# Substitutions in a nanobody against a Cytophagales arsenate reductase

How does a binder grip a surface where greasy side chains sit among charged and polar ones? This site, on a glutaredoxin-family arsenate reductase from Cytophagales, mixes helical leucines with carboxylates, amides and exposed backbone. Covering hydrocarbon is favorable, but a buried polar group needs a partner to replace the water it loses.

Target sequence: MEFSNRQVTIFYKPEEKKDKNTYDLAMQLSEHILGIDVLKQKITETQLIEILNHLKRTPADLVDKSSDTYIKKYEGVDLTDDDWIKALTANPEMLFTPIVFFGKRGMLVDTPSRVLDLDPTHGFNDLKT

Starting nanobody: QVQLQESGGGLVQPGGSLRLSCAASGRSISNMLASWFRQAPGKEREFVAVALANTDKAFYADSVQGRFTVSRDDAKNTVYLQMNSLKPEDTAVYYCAIRQRSSDGPGRTYWGQGTQVTVSA

In silico complex, binder last:
Amino acid sequence: MEFSNRQVTIFYKPEEKKDKNTYDLAMQLSEHILGIDVLKQKITETQLIEILNHLKRTPADLVDKSSDTYIKKYEGVDLTDDDWIKALTANPEMLFTPIVFFGKRGMLVDTPSRVLDLDPTHGFNDLKT
Amino acid sequence: QVQLQESGGGLVQPGGSLRLSCAASGRSISNMLASWFRQAPGKEREFVAVALANTDKAFYADSVQGRFTVSRDDAKNTVYLQMNSLKPEDTAVYYCAIRQRSSDGPGRTYWGQGTQVTVSA
């Protein structure tokens, strides 16, 4: 998966309020936005590994621990990274979303406003000092 | 090029209200993201509120949700932050930020110089 330096890419669940709010705010960062509905456009193991490498995260970090599937099937289970990758691809509803990239800069977004930090040129003027 | 000037800060007692203004000059900001940040002494700058371009949608930090309201008046090229039920922990320098998107890159953010808000008995 290649991330354009001028494109915002969002992996999200459009019916979730946090995800919808993050999408609307992410649209403000770039005129070029790619929205990937993870429930309809299932992410492959290879794509998930690429996402993890860009994020510098482990597969366990991408688990939505509030999801019904996690609670019923995986809570308290100690899986390897490979087994987590298989579990996430088999159960896309268990994937933590939204995941947002602006170019190669990426984040797991727990609060929609955090997406503003993705712009590497979003610096402060000297007045804050 | 956009220049921003914040105003409306001051000293207020807990429970009081203030309205901050961010007047923009140089060009229209109606199609730009408008946000407020704040920085207290010894702390990192934190997000307060954002008003999206071309919609009435706004988002707030959890610490100010329900007490603060961000708005814009595009005819006056101005962004506002209405702050109600102020608490001592709201004491900070408040900065206005206006973000311009770009078709060819990450865009650009303009910052004001800040206005001091002090909430003290």

All structures and binding effects here, however plausible, are predictions rather than measurements.

The nanobody meets the site with its three variable loops, CDR1 to CDR3, and part of its framework. Each mutant is built on, and compared with, the best design so far. Target residues are labelled as such, and all others belong to the nanobody.

## Val50→Leu, Arg99→Asn and Arg101→Tyr

Combining Val50→Leu, Arg99→Asn and Arg101→Tyr ranks far worse than the starting design. Originally, Val50 in CDR2 rests against target Leu25. In CDR3, Arg99 forms a salt bridge with target Asp119, and both arginines hydrogen-bond to target backbone. The mutant cannot be placed reliably. Losing these long, charged donors is a plausible cause, though no substitution is isolated.

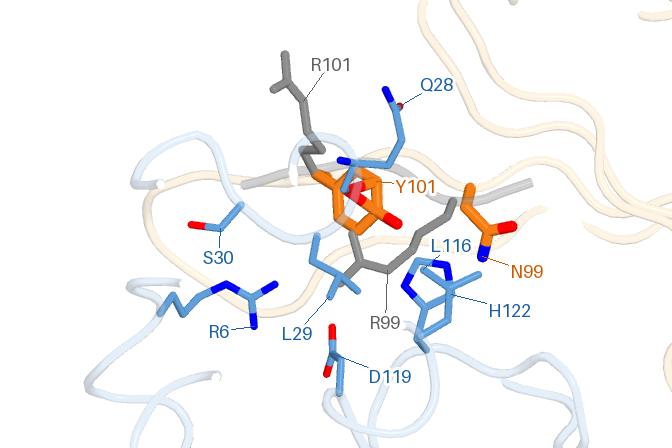
Arg101→Tyr and Arg99→Asn near target Gln28, Leu29 and Asp119, with old side chains gray, new ones orange and target residues blue. In every panel, a dashed line is a polar contact in that particular model; the text goes by what most predictions agree on, which may be fewer bonds.

## Leu33→Arg, Arg101→Ser and Gly107→Trp

With Leu33→Arg, Arg101→Ser and Gly107→Trp, the nanobody is predicted to bind far worse. Leu33 in CDR1 had covered target Gln28 and Leu116, while Gly107 only grazed the surface. No dependable complex emerges, so the damage could come from burying a charge, removing Arg101's hydrogen bond or crowding the loop.

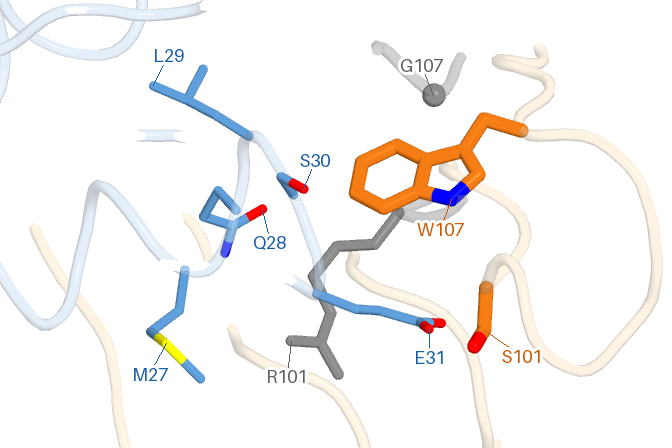
Gly107→Trp and Arg101→Ser, with target Met27 through Glu31.

## Ser103→Thr

Ser103→Thr comes out behind in the prediction. This CDR3 serine lies against target Glu31, and its backbone hydrogen-bonds to target His32. Threonine's branch may disturb that arrangement, but the mutant's placement is too uncertain to tell.

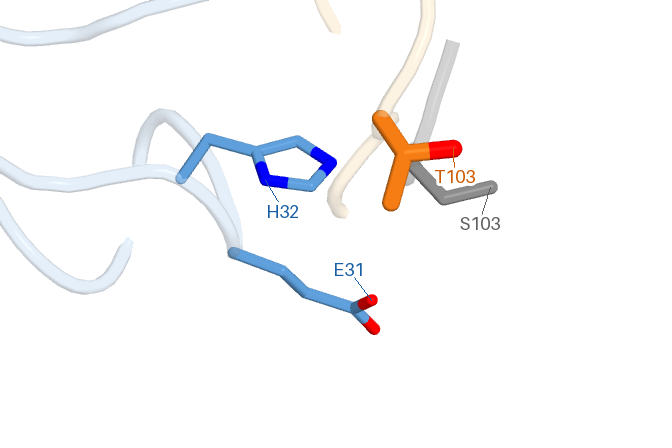
Ser103→Thr beside target Glu31 and His32.

## Asp104→Thr

Asp104→Thr is predicted to be tolerated, ranking about the same, and is not kept. Either side chain merely brushes target Arg6, suggesting that this CDR3 charge contributes little in the starting design.

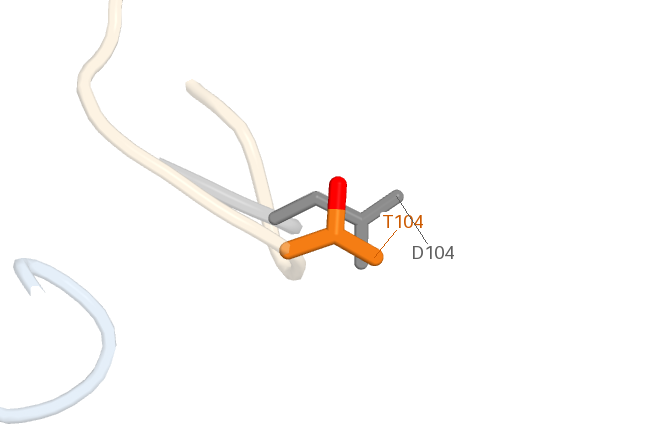
Asp104→Thr, with no target residue close enough to draw.

## Leu52→Ile, Ala53→Asp and Phe59→Leu

The CDR2 substitutions Leu52→Ile, Ala53→Asp and Phe59→Leu are predicted to destabilize the complex greatly. Beforehand, Leu52 nestles among target Asp24, Leu25 and Gln28, Ala53's backbone bonds to that glutamine, and Phe59 meets target Asn21. The new geometry is unresolved, but reshaped hydrophobic residues and an added carboxylate may suit this helix poorly.

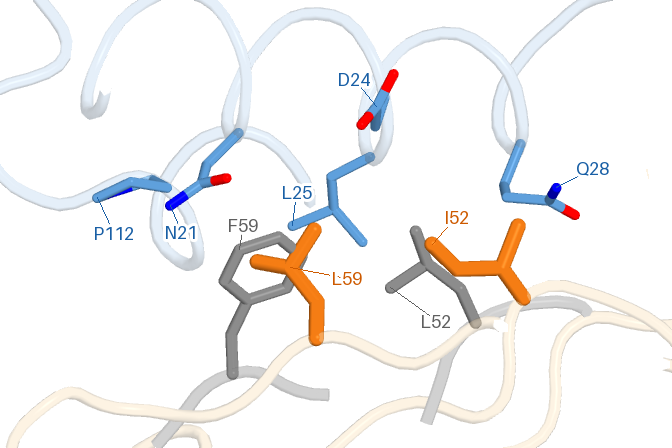
Leu52→Ile and Phe59→Leu near target Asn21, Asp24, Leu25 and Gln28.

## Pro106→Ser

Pro106→Ser ranks far better and becomes the best design so far. The CDR3 proline only skimmed target Leu29, Phe102, Asp119 and Thr121, whereas serine settles against target Phe3. Elsewhere, Lys57 gains a hydrogen bond to target Asn21, Arg99 bonds to target Thr121, and Phe59 reaches target Pro112. Releasing proline's constraint on the backbone may let the whole nanobody seat better.

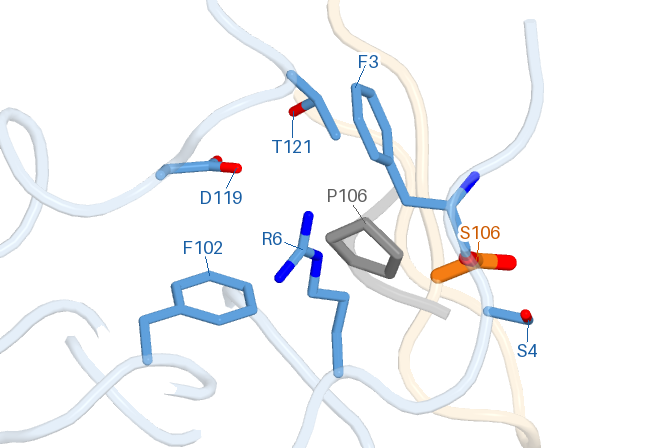
Pro106→Ser with target Phe3, Phe102, Asp119 and Thr121.

## Leu33→Ser

Leu33→Ser is predicted to be highly damaging. Leucine now touches target Leu25 and Gln28, but serine reaches only the glutamine. Leu52 also loses target Leu25, and Val50 loses target Leu116. A small polar residue probably leaves this hydrophobic cluster incomplete.

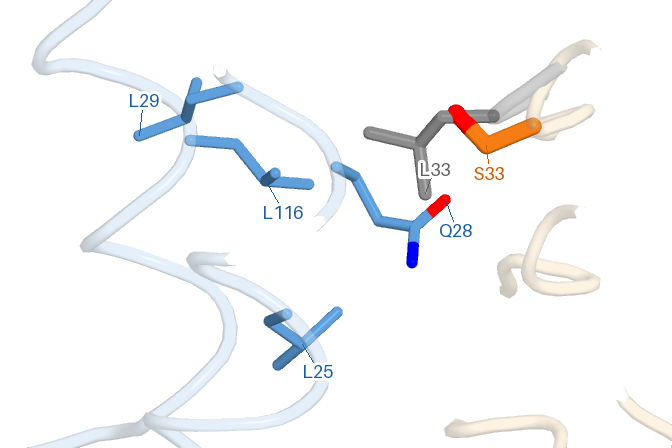
Leu33→Ser near target Leu25, Gln28 and Leu116.

## Arg101→Lys, Ser103→Lys and Arg108→Asn

The mutant carrying Arg101→Lys, Ser103→Lys and Arg108→Asn ranks worse. Lys101 preserves the bond to the backbone of target Met27 but no longer contacts target Leu29. Position 103 loses its backbone bond to target Glu31, and position 108 its faint touch on target Thr121. New contacts from Ser102 apparently do not compensate.

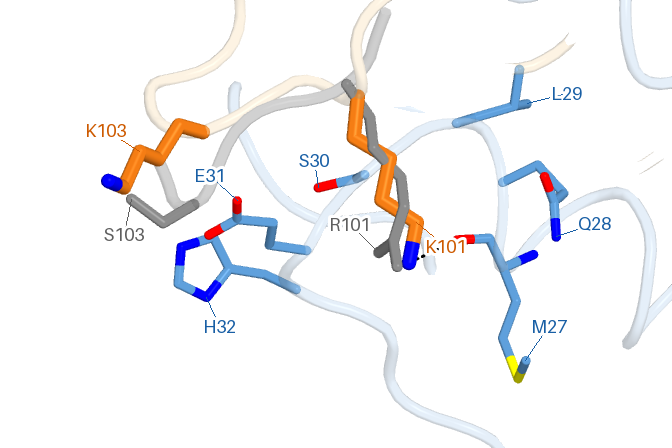
Arg101→Lys and Ser103→Lys along target Met27 through His32.

## Leu52→Val

Leu52→Val comes out far behind in the prediction. Valine still meets target Leu25 and Gln28 but falls short of target Asp24, and neighboring Ala53 loses its backbone hydrogen bond. Leucine's length seems to hold CDR2 in position against the helix.

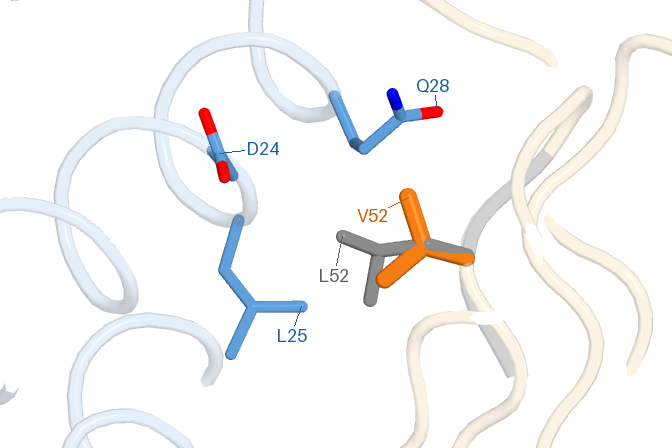
Leu52→Val against target Asp24, Leu25 and Gln28.

## Ser103→Thr, Asp104→Tyr and Ser106→Asp

Together, Ser103→Thr, Asp104→Tyr and Ser106→Asp are predicted to destabilize the complex. Thr103 still hydrogen-bonds to target Glu31 and His32, but neither Tyr104 nor Asp106 finds a steady partner. The contact with target Phe3 disappears, as do the Lys57 and Phe59 gains that accompanied Ser106, so its benefit may be partly undone.

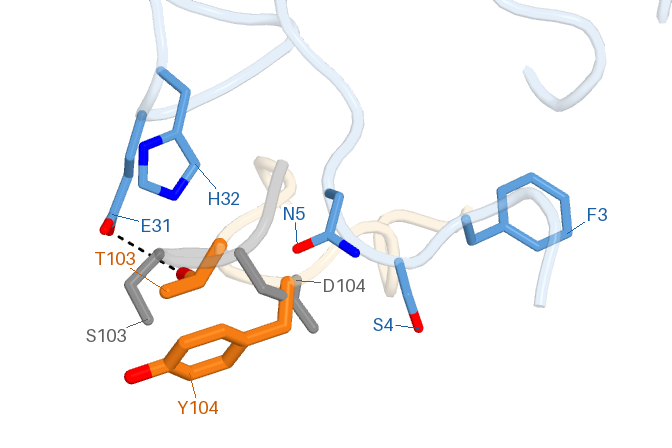
Ser103→Thr and Asp104→Tyr near target Phe3, Glu31 and His32.

## Leu52→Asn

The Leu52→Asn mutant is predicted to bind far worse and has no trustworthy docked structure. Asparagine is close to leucine in size, but its polar amide is presumably a poor cover for target Leu25.

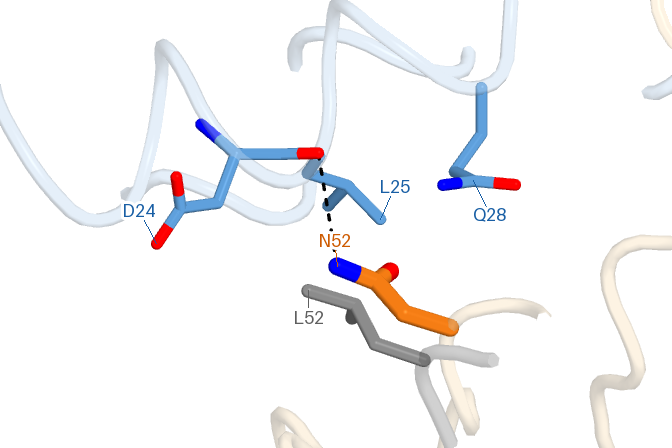
Leu52→Asn with target Asp24, Leu25 and Gln28.

## Thr109→His

Thr109→His, late in CDR3, ranks worse. Histidine keeps threonine's packing and hydrogen bonds with target Thr121, so its own contacts do not explain the result. Framework Trp111 loses contact with target His122, perhaps displaced by the larger ring.

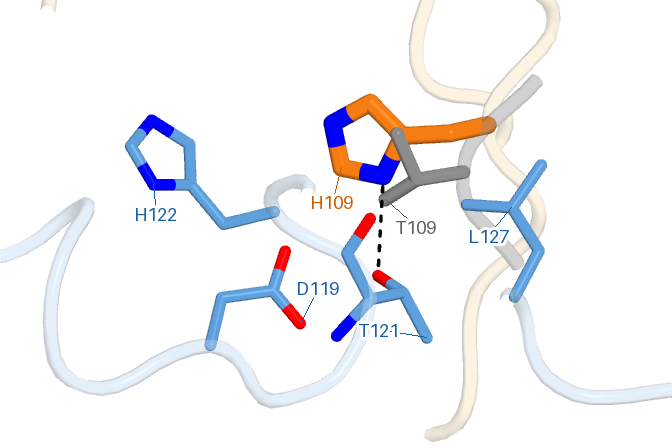
Thr109→His near target Thr121 and His122.

## Leu52→Ser, Phe59→Ser and Arg101→Tyr

Introducing Leu52→Ser, Phe59→Ser and Arg101→Tyr is predicted to be very damaging, and leaves the binding geometry uncertain. The serines remove hydrocarbon that covered target Leu25, while tyrosine may not reproduce arginine's bond to target Met27. Any of these could contribute.

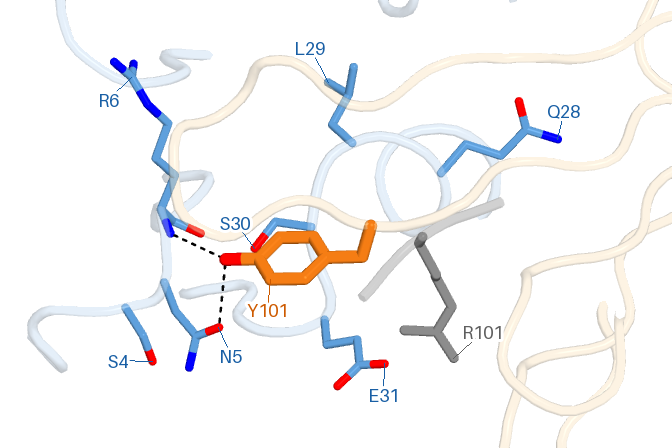
Arg101→Tyr near target Arg6 and Gln28 through Glu31.

## Phe59→Tyr

Phe59→Tyr ranks far worse. Phenylalanine fits among target Asn21, Leu25 and Pro112. Tyrosine adds a hydrogen bond to target Asp24 but leaves the proline, while Phe47 and Val50 lose target Leu116 and Leu33 loses target Leu25. The new bond appears to cost more in surrounding packing than it returns.

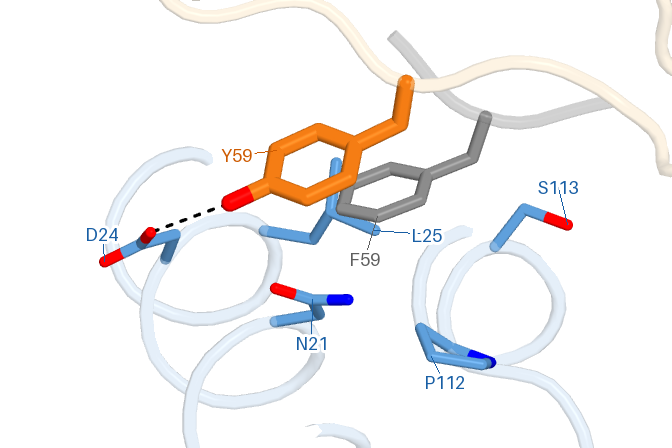
Phe59→Tyr among target Asn21, Asp24, Leu25 and Pro112.

## Ala53→Lys, Lys57→Leu and Arg101→Lys

Ala53→Lys, Lys57→Leu and Arg101→Lys come out far behind in the prediction. Lys57 in CDR2 had a salt bridge with target Asp24 and a hydrogen bond to target Asn21, neither of which a leucine side chain can make. That loss may matter, but without a credible model of the complex, the new lysines remain suspects too.

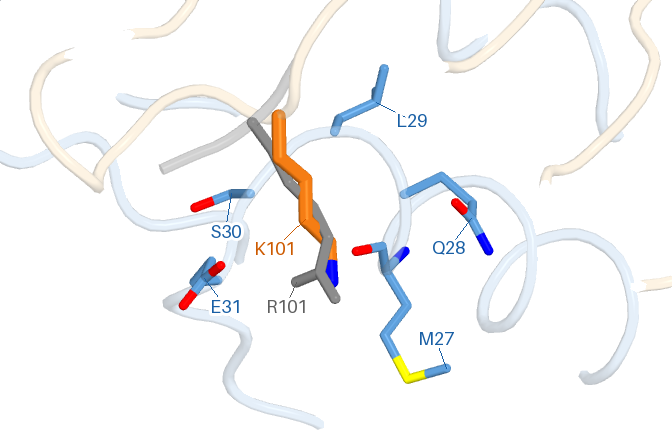
Arg101→Lys beside target Met27 through Glu31.

## Ser102→Thr, Ser103→Lys and Gly105→Ile

The combination of Ser102→Thr, Ser103→Lys and Gly105→Ile is predicted to be advantageous and becomes the best design so far. Where glycine hardly engaged, Ile105 lies against target Asn5, Arg6, Gln7, Val8 and Phe102, and pairs backbone to backbone with that arginine. Thr102 pairs similarly with target Glu31, and Asp104's backbone bonds to target Ser30, while Lys103 gives up serine's backbone bonds. Covering a hydrophobic patch plausibly helps, but the credit belongs to the set.

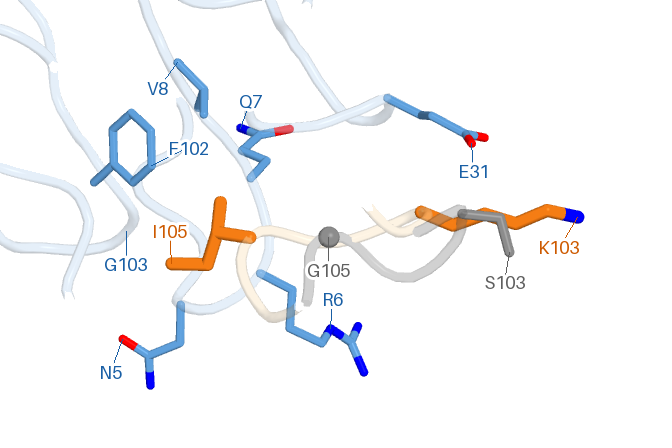
Gly105→Ile and Ser103→Lys with target Arg6, Val8, Glu31 and Phe102.

## Phe59→Trp

Phe59→Trp is predicted to destabilize the complex severely, with no convincing bound arrangement. As with tyrosine, the larger side chain may not fit the space among target Asn21, Leu25 and Pro112.

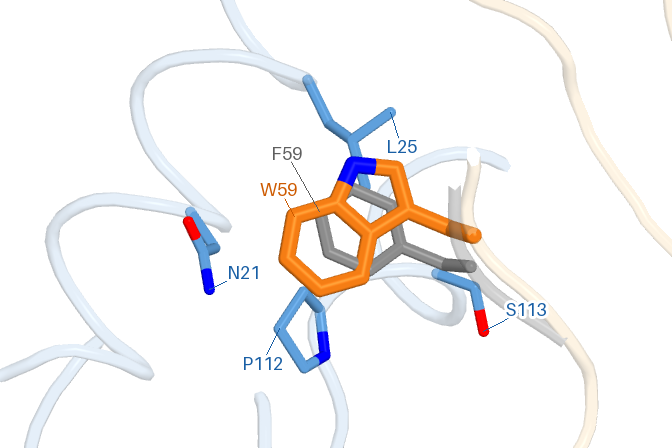
Phe59→Trp near target Asn21, Leu25 and Pro112.

## Arg101→Leu, Thr102→Ile and Ile105→Phe

A mutant with Arg101→Leu, Thr102→Ile and Ile105→Phe ranks far worse. Leu101 loses the bond to target Met27 and touches only target Gln28, while Ile102 has no lasting contact. Phe105 still covers target Val8 and Phe102, but its backbone bond moves from target Arg6 to target Leu29. Extra hydrophobicity seemingly cannot replace the loop's polar network.

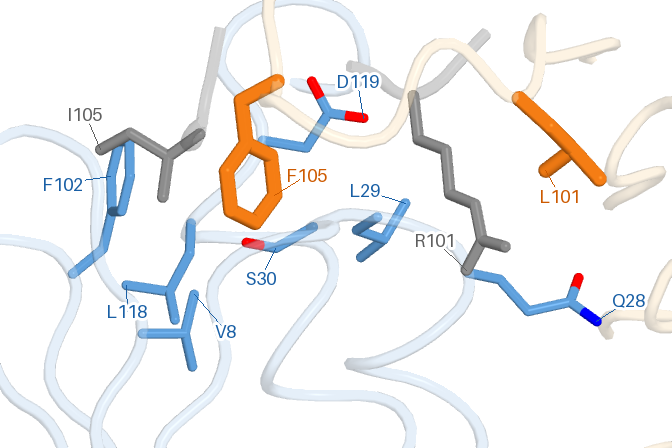
Ile105→Phe and Arg101→Leu with target Val8, Gln28, Leu29 and Phe102.

## The resulting design

The best design overall carries Ser102→Thr, Ser103→Lys, Gly105→Ile and Pro106→Ser, all in CDR3. It ranks far better than the start, and its interface is predicted with confidence.

Final sequence: QVQLQESGGGLVQPGGSLRLSCAASGRSISNMLASWFRQAPGKEREFVAVALANTDKAFYADSVQGRFTVSRDDAKNTVYLQMNSLKPEDTAVYYCAIRQRTKDISGRTYWGQGTQVTVSA

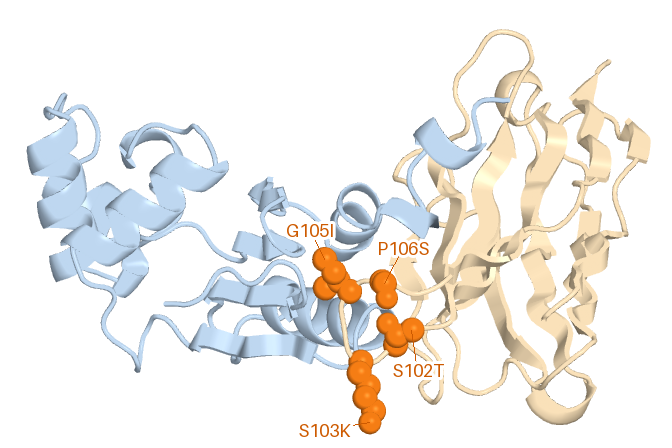
The whole final complex, with the target pale blue, the nanobody pale orange and the substituted side chains as orange spheres.

## What this target wants from a binder

Around target Leu25, the predictions favor closely fitted hydrophobic residues: leucine at 33 and 52, and phenylalanine at 59. Smaller or polar replacements for the leucines rank far worse, as do larger rings at 59.

Around that core, the favored design pairs Lys57 with target Asp24, Arg99 with target Asp119, and Arg101 with the backbone of target Met27, although these positions are only changed in combinations. Threonine is preferred to histidine at 109, and framework Phe37, Arg45, Phe47 and Trp111 supply further packing.

In CDR3, the predictions favor serine over proline at 106, and Thr102, Lys103 and Ile105 together, which combine backbone pairing with cover for target Val8 and Phe102. They disfavor mutants that strip out the charged anchors, or that gain a hydrogen bond at the expense of established packing.